The starting design is an 86-residue minibinder that lays its first and third helices against a helix-turn-helix domain-containing protein from Chromatiaceae.

Target sequence: MQLTNAETASLLGVHPRTYRGWLATGQAAPAAVRLLAILAGFVPWVGWDGWEVERGLLFPPGYTRGGIAPGEFFALVFYRQQVSEQRRLLLEREARITQLQAEVAALDERVERLQAQRSGVARSRYRRR

Starting binder sequence: MESERERRRREALLRLLDNLLEFIRIVERFRRGEISAEEAILRIIAIKNRIEELKARIEDEEVRELYDWVIDHIVTPAISVLMRML

Modelled complex:
């Protein structure tokens, strides 16, 4: 199950002699561990666990199709601005609708009061005689 | 002559590297369709267990941090991802 030093050096993109020198000192092994993980396409930053880069595309965890191209990230910035603008407009419209509904309710109440006053006046006239 | 502490550190780092390379090979075989997600999961869990066992014997804080880095950000997330594919 072990890879040879030559195979590992090849994966890291360094000459086998250079890699063997790193092993002799023990200084390169932490760097080699991290570099190999990144070259294998893993994204080991906080918040990115499980994301993978393969063949120039970025894949969310569990996705094997529909990787994200670099250009799509550019479009994402535009889409986020557009969604933010639409959310703001929706909130403004909701507030306006609420305001108008309150105005209609107030007017309906006023109409009911005026109609009750007319009924009372008409009843009062009838009783006088 | 290398001290006992320096020798243990070097050995721990080399063992982590070997386990990481084995892990990468398994992931690549899965990506090529050569093994199933179930097969990959079983093999990767075995690798994780070996790394955890090795970590338990390590005193060097920097080396333990690197072991944790591999486990937490590379190996364990891969298991979680593969489990969702079952």
């Amino acid at each position: 199950m072990q890879l040879t030093n030559a195979e590992t050096a090849s994966l890291l993109g360094v000459h086998p002699r250079t890699y063997r020198g790193w092993l002799a000192t023990g200084q390169a092994a932490p760097a080699a561990v991290r570099l190999l993980a990144i070259l294998a396409g893993f994204v080991p930053w906080v918040g990115w666990d499980g994301w993978e880069v393969e063949r120039g595309l970025l894949f969310p965890p569990g996705y094997t199709r529909g990787g994200i191209a670099p250009g799509e990230f550019f479009a994402l910035v535009f889409y986020r601005q557009q969604v933010s603008e639409q959310r703001r407009l929706l909130l403004e419209r909701e507030a306006r609708i609420t305001q108008l509904q309150a105005e209609v309710a107030a007017l309906d109440e006023r109409v009911e009061r005026l109609q009750a006053q007319r009924s009372g006046v008409a009843r009062s006239r009838y009783r006088r005689r | 002559m290398e001290s006992e502490r320096e020798r243990r550190r070097r050995e721990a780092l080399l063992r982590l590297l070997d386990n990481l390379l084995e892990f990468i090979r398994i992931v690549e075989r899965f990506r090529r369709g050569e093994i199933s997600a179930e097969e990959a999961i079983l093999r990767i869990i075995a690798i994780k267990n070996r790394i955890e066992e090795l970590k338990a014997r390590i005193e060097d804080e920097e080396v333990r941090e690197l072991y944790d880095w591999v486990i937490d950000h590379i190996v364990t997330p891969a298991i979680s991802v593969l489990m969702r594919m079952l």

On binder helix 1, a row of leucines with Phe23, Ile24 and Val27 covers a largely nonpolar target surface that includes Leu23, Val33, Leu36 and Phe42. The binder's Arg31 hydrogen-bonds to the backbone of target Ala40 and forms a salt bridge with target Glu52. On helix 3, Leu66, Trp69, His73 and Ile74 follow the target from Pro30 to Asp49.

All structures and binding changes here come from computer prediction, not measurement. Each mutant is made from the best design so far, the incumbent, and compared with it. Swaps are always in the binder, and residues of the target are labelled as such.

## Mutant 1: position 74

The swap p.Ile74Leu is expected to make little difference. Leucine keeps isoleucine's contacts with target Ala37 and Phe42 but loses target Pro44. The two isomers seem about equally suited to this nonpolar spot, and the starting design stays.

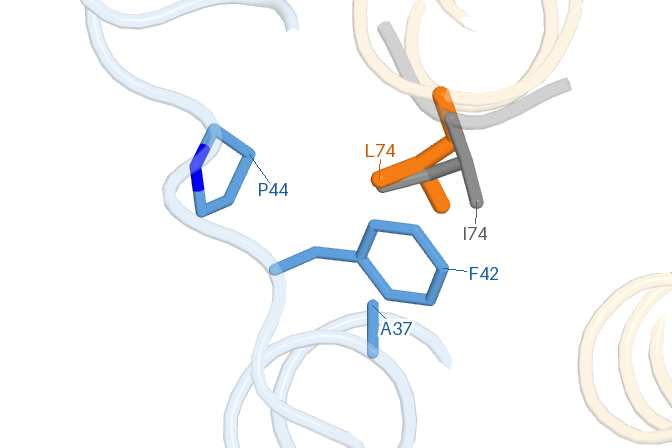
The p.Ile74Leu swap beside target Ala37, Phe42 and Pro44, with the old side chain gray, the new one orange and target residues blue. Here and below, any dashes link polar atoms that lie close in one sampled model; the text goes by what most predictions agree on, which may be fewer bonds.

## Mutant 2: positions 13 and 25

Together, p.Leu13Lys and p.Arg25Glu are inferior by the score. Leu13 rests on target Ala29 and Pro30, while Arg25 only grazes the target's N-terminus. The mutant cannot be placed reliably, so its contacts are unknown. A charge against that nonpolar patch may be costly, but this pair cannot separate the swaps.

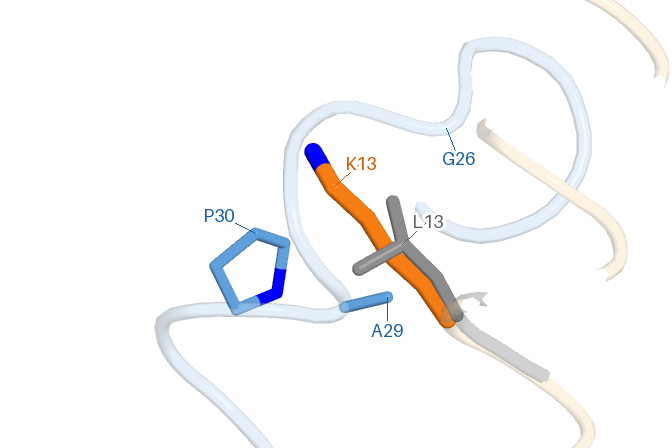
The p.Leu13Lys swap, laid onto the earlier pose, near target Gly26, Ala29 and Pro30.

## Mutant 3: position 78

The calculation strongly favors p.Ala78Lys. Alanine makes no lasting contact, whereas lysine reaches target Glu52, lies against it and forms a salt bridge. The likely gain is a new charge pair from a previously idle position. This mutant becomes the incumbent.

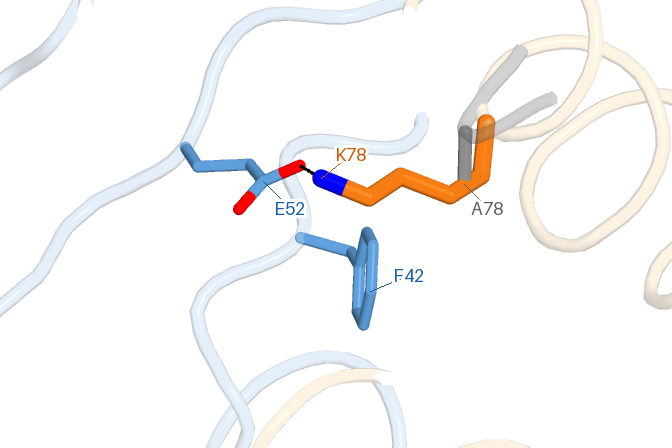
The p.Ala78Lys swap with target Phe42 and Glu52.

## Mutant 4: positions 73 and 78

Combining p.His73Lys with p.Lys78Leu is expected to hurt badly. Lys73 touches target Pro44 as histidine does, but Leu78 merely brushes target Phe42 and Glu52. Losing the salt bridge probably explains much of the drop, though Lys73 may contribute. The incumbent keeps Lys78.

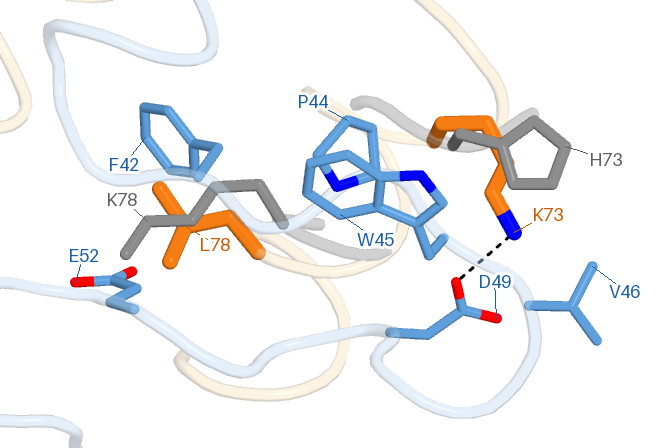
The p.His73Lys and p.Lys78Leu swaps among target Phe42, Pro44, Asp49 and Glu52.

## Mutant 5: position 23

By the score, p.Phe23Asn is far inferior. The binder's ring packs against target Phe42, and with asparagine there the model finds no trustworthy arrangement of the complex. A small polar amide is presumably a poor substitute in this aromatic pairing.

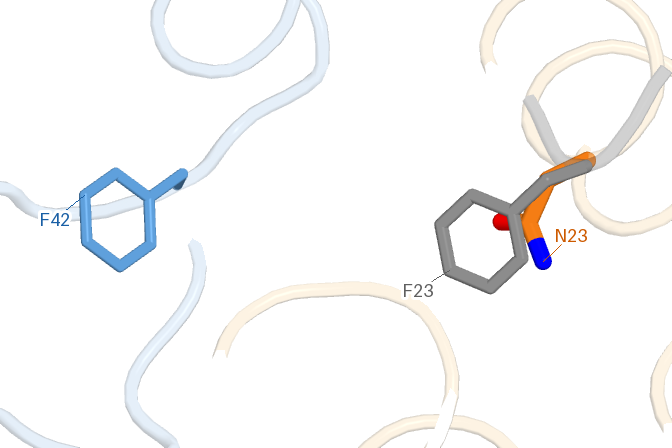
The p.Phe23Asn swap opposite target Phe42.

## Mutant 6: position 31

The swap p.Arg31Phe is heavily disfavored by the calculation. Arginine bonds to the backbone of target Ala40, pairs with target Glu52 and lies against target Glu54. The mutant's placement is uncertain, but phenylalanine offers neither charge nor a side-chain hydrogen-bond donor, which likely matters on this acidic strand.

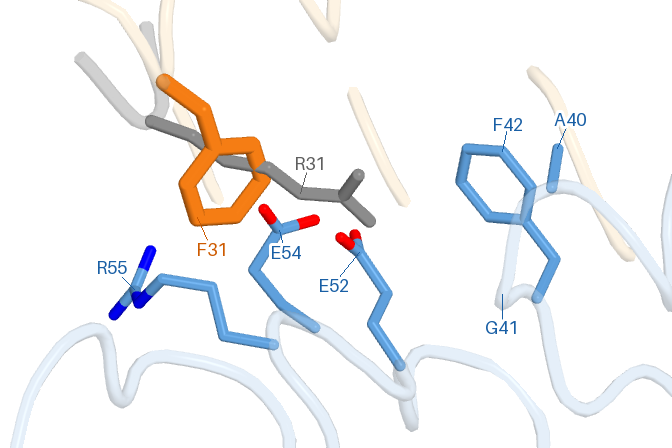
The p.Arg31Phe swap near target Ala40, Glu52 and Glu54.

## Mutant 7: position 25

On its own, p.Arg25Glu leaves the score essentially level. A glancing contact with target Leu3 gives way to packing against target Met1 and Gln2, and the incumbent stands. This tolerance points to Lys13 as the trouble in mutant 2, although that mutant had a different parent.

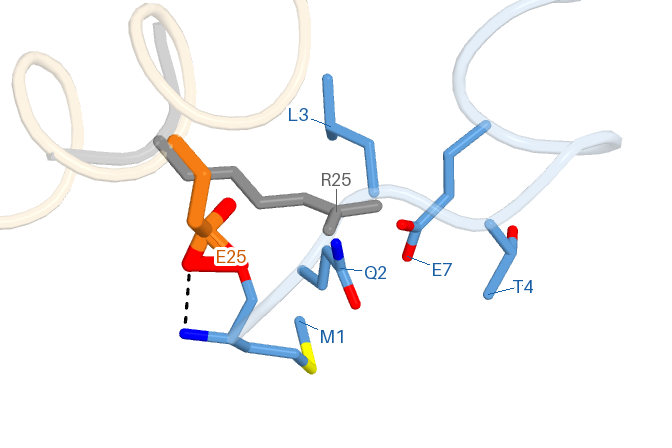
The p.Arg25Glu swap beside target Met1, Gln2 and Leu3.

## Mutant 8: positions 13 and 14

The pair p.Leu13Tyr and p.Leu14Phe is expected to help. Tyr13 keeps leucine's contacts with target Ala29 and Pro30. Where Leu14 meets only target Leu23, Phe14 also spreads over target Trp22, Gly26, Gln27 and Ala28. Nearby, the binder's Arg10 gains hydrogen bonds to target Gln27 and, backbone to backbone, target Ala28. Broader coverage of this turn is a plausible cause, though neither swap is tested alone. Both join the incumbent.

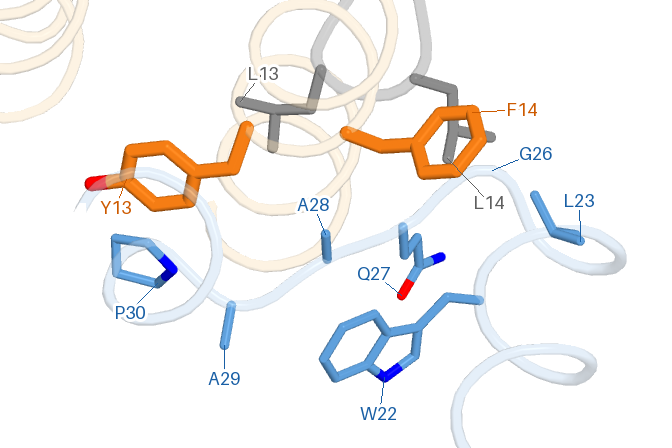
The p.Leu14Phe and p.Leu13Tyr swaps against target Trp22, Leu23 and Gly26 through Pro30.

## Mutant 9: position 31

The calculation disfavors p.Arg31Asn. Asparagine scarcely reaches target Glu52, and the salt bridge, the bond to target Ala40 and the packing on target Glu54 all disappear. Taken with the phenylalanine result, this suggests that the site needs arginine's reach and charge, beyond simple polarity.

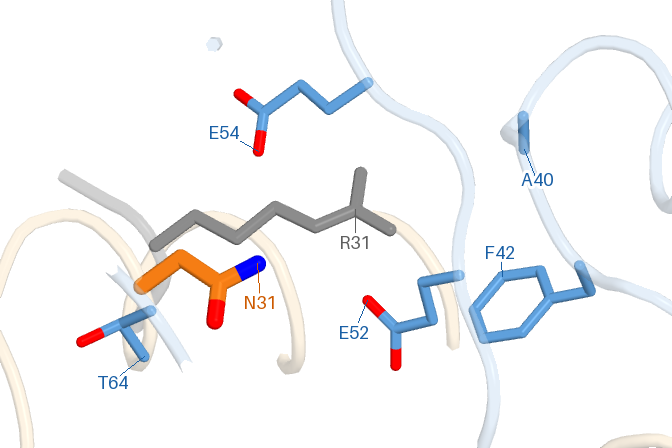
The p.Arg31Asn swap with target Ala40, Glu52 and Glu54.

## Mutant 10: positions 66, 69 and 78

A mutant carrying p.Leu66Ile, p.Trp69Phe and p.Lys78Arg is far inferior by the score. In the incumbent, Leu66 and Trp69 cover the target from Pro30 to Pro44, and Lys78 pairs with target Glu52. No dependable pose emerges for the mutant, so blame cannot be assigned. Swaps that each preserve chemical class can still be costly together.

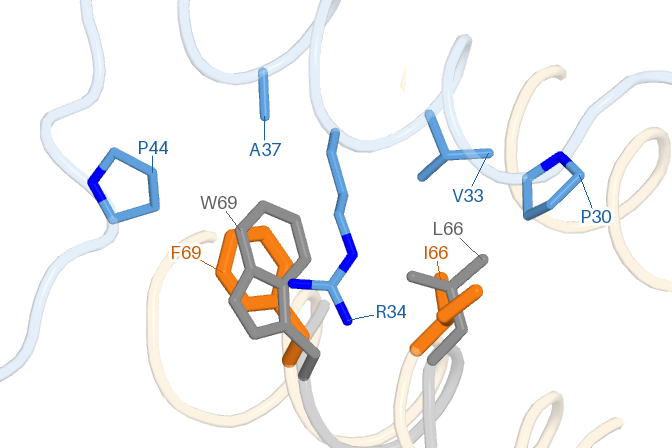
The p.Leu66Ile and p.Trp69Phe swaps near target Pro30, Val33, Arg34, Ala37 and Pro44.

## Mutant 11: positions 7 and 14

Making p.Arg7Ser and p.Phe14Glu together is expected to hurt. Arg7 has only a faint contact with target Gln27 to lose. Glu14, however, gives up the ring's broad footprint and just skims target Leu23, while the binder's Arg10 loses its hydrogen bonds. The contacts point toward position 14, where a carboxylate seems ill suited to the largely nonpolar surface.

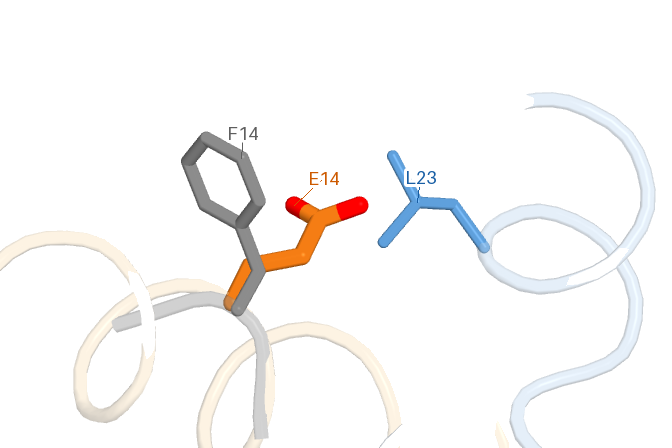
The p.Phe14Glu swap beside target Leu23, with the old binder laid onto the new pose.

## Mutant 12: positions 17, 20 and 25

The set p.Leu17Tyr, p.Leu20Val and p.Arg25His is strongly disfavored. Tyr17 gains a hydrogen bond to target Tyr19 but loses target Ala32. The shorter Val20 hardly meets target Val33 and Leu36, and loses target Ala37. His25 trades a bond to the backbone of target Leu3 for contact with target Gln2. One reading is that a new hydrogen bond cannot repay loosened packing at the center.

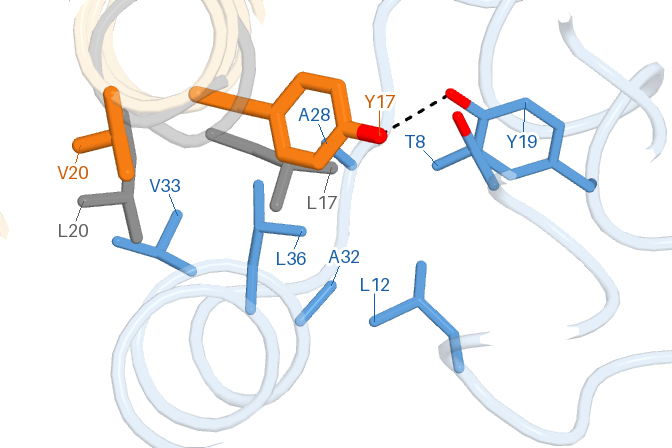
The p.Leu17Tyr and p.Leu20Val swaps among target Tyr19, Ala32, Val33 and Leu36.

## Mutant 13: positions 34 and 66

With p.Glu34Leu and p.Leu66Ala, predicted binding is about unchanged. Position 34 stays clear of the target, while Ala66 gives up leucine's packing on target Pro30, Val33 and Arg34. The binder's Arg31 also loses its bond to target Ala40. The contacts do not explain why this costs so little, but Leu66 may be dispensable. The incumbent is retained.

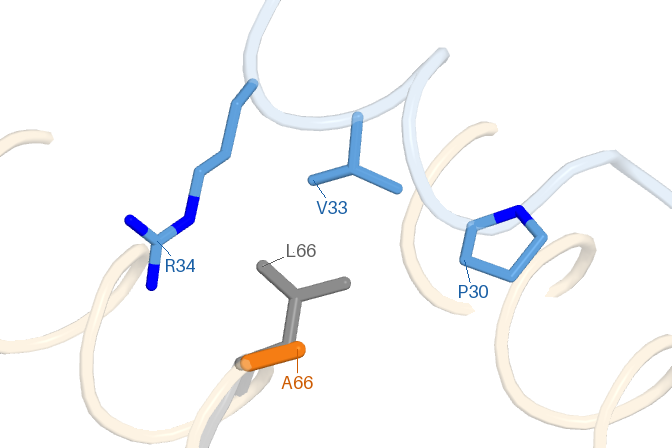
The p.Leu66Ala swap facing target Pro30, Val33 and Arg34.

## Mutant 14: positions 26, 66 and 73

The combination of p.Ile26Thr, p.Leu66Phe and p.His73Asn is expected to hurt greatly. Position 26 has no stable target contact before or after. Phe66 retains only target Arg34, and Asn73 loses both target Pro44 and the hydrogen bond to target Asp49. Since alanine is tolerated at 66, lost packing there is an unlikely explanation by itself. The ring's bulk, the losses at 73 or an effect of Thr26 on the fold could contribute.

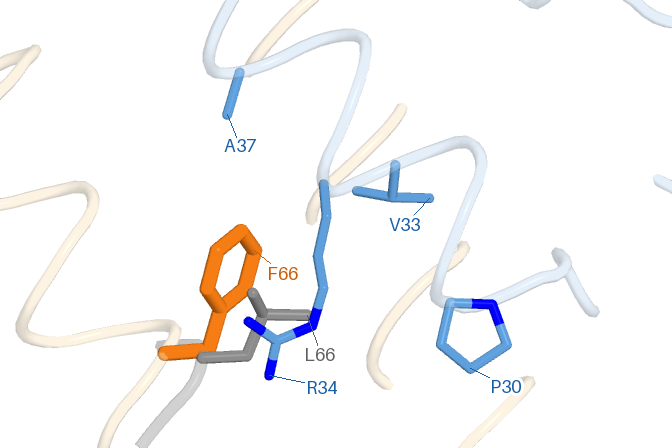
The p.Leu66Phe swap with target Pro30, Val33, Arg34 and Ala37.

## Mutant 15: position 69

The single swap p.Trp69Tyr is inferior by the score. Tryptophan spans target Arg34, Ala37 and Pro44, whereas tyrosine loses the alanine and only grazes the others. The binder's His73 and Ile74 also part from target Pro44. The larger double ring appears to matter, which would fit the result with Phe69 in mutant 10.

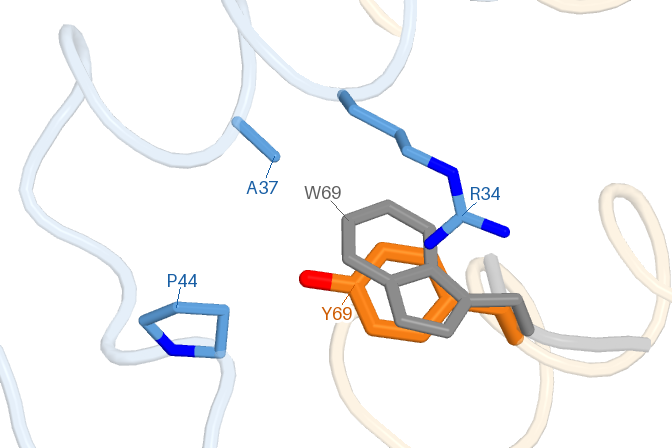
The p.Trp69Tyr swap against target Arg34, Ala37 and Pro44.

## Mutant 16: positions 10, 28 and 73

The calculation favors p.Arg10Met, p.Glu28Phe and p.His73Arg as a group. Met10 loses arginine's hydrogen bond to target Gln27, but packs along target Gln27, Ala28 and Ala29 and keeps the backbone bond. Where Glu28 just brushes target Met1, Phe28 settles against target Met1, Leu3 and Ala40. Arg73 keeps target Pro44 and replaces the hydrogen bond to target Asp49 with a salt bridge. Any of these could supply the gain, and all three are carried forward.

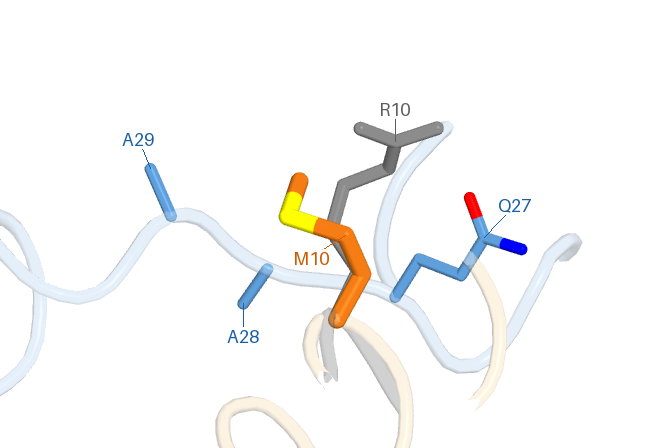
The p.Arg10Met swap along target Gln27, Ala28 and Ala29.

## What the target wants

Mutant 16 is the best design overall, with a confidently modelled interface and a far better predicted result than the start. It carries p.Arg10Met, p.Leu13Tyr, p.Leu14Phe, p.Glu28Phe, p.His73Arg and p.Ala78Lys.

Final binder sequence: MESERERRRMEAYFRLLDNLLEFIRIVFRFRRGEISAEEAILRIIAIKNRIEELKARIEDEEVRELYDWVIDRIVTPKISVLMRML

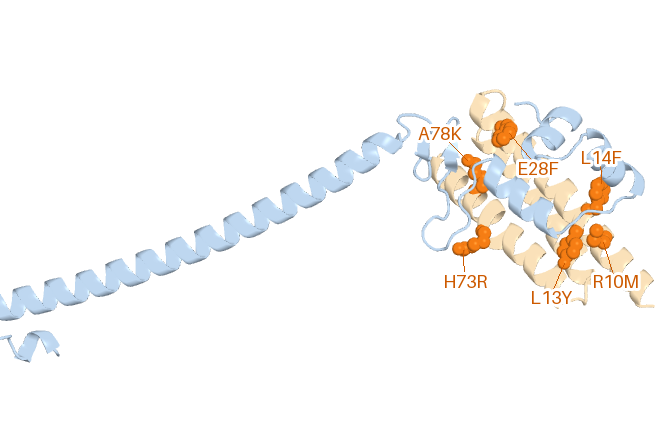
The final complex, with the target pale blue, the binder pale orange and side chains that differ from the start as orange spheres.

The predictions favor a nonpolar center bordered by positive charges that meet the target's acidic residues. The clearest evidence, from single swaps, supports binder Phe23 against target Phe42, Trp69 across target Arg34, Ala37 and Pro44, and both Arg31 and Lys78 at target Glu52.

Support from combined swaps is less direct. It favors aromatic rings at binder positions 13 and 14 over the target's turn, and leucines at 17 and 20 against target Val33 and Leu36. It also favors Met10, Phe28 by the target's N-terminus, and Arg73 opposite target Asp49.

Binder position 25 tolerates glutamate, 74 accepts leucine, and 66 appears to accept alanine. The predictions argue against charges at 13 or 14, smaller side chains at 20, 23 or 69, and giving up the long, positive side chains at 31 and 78.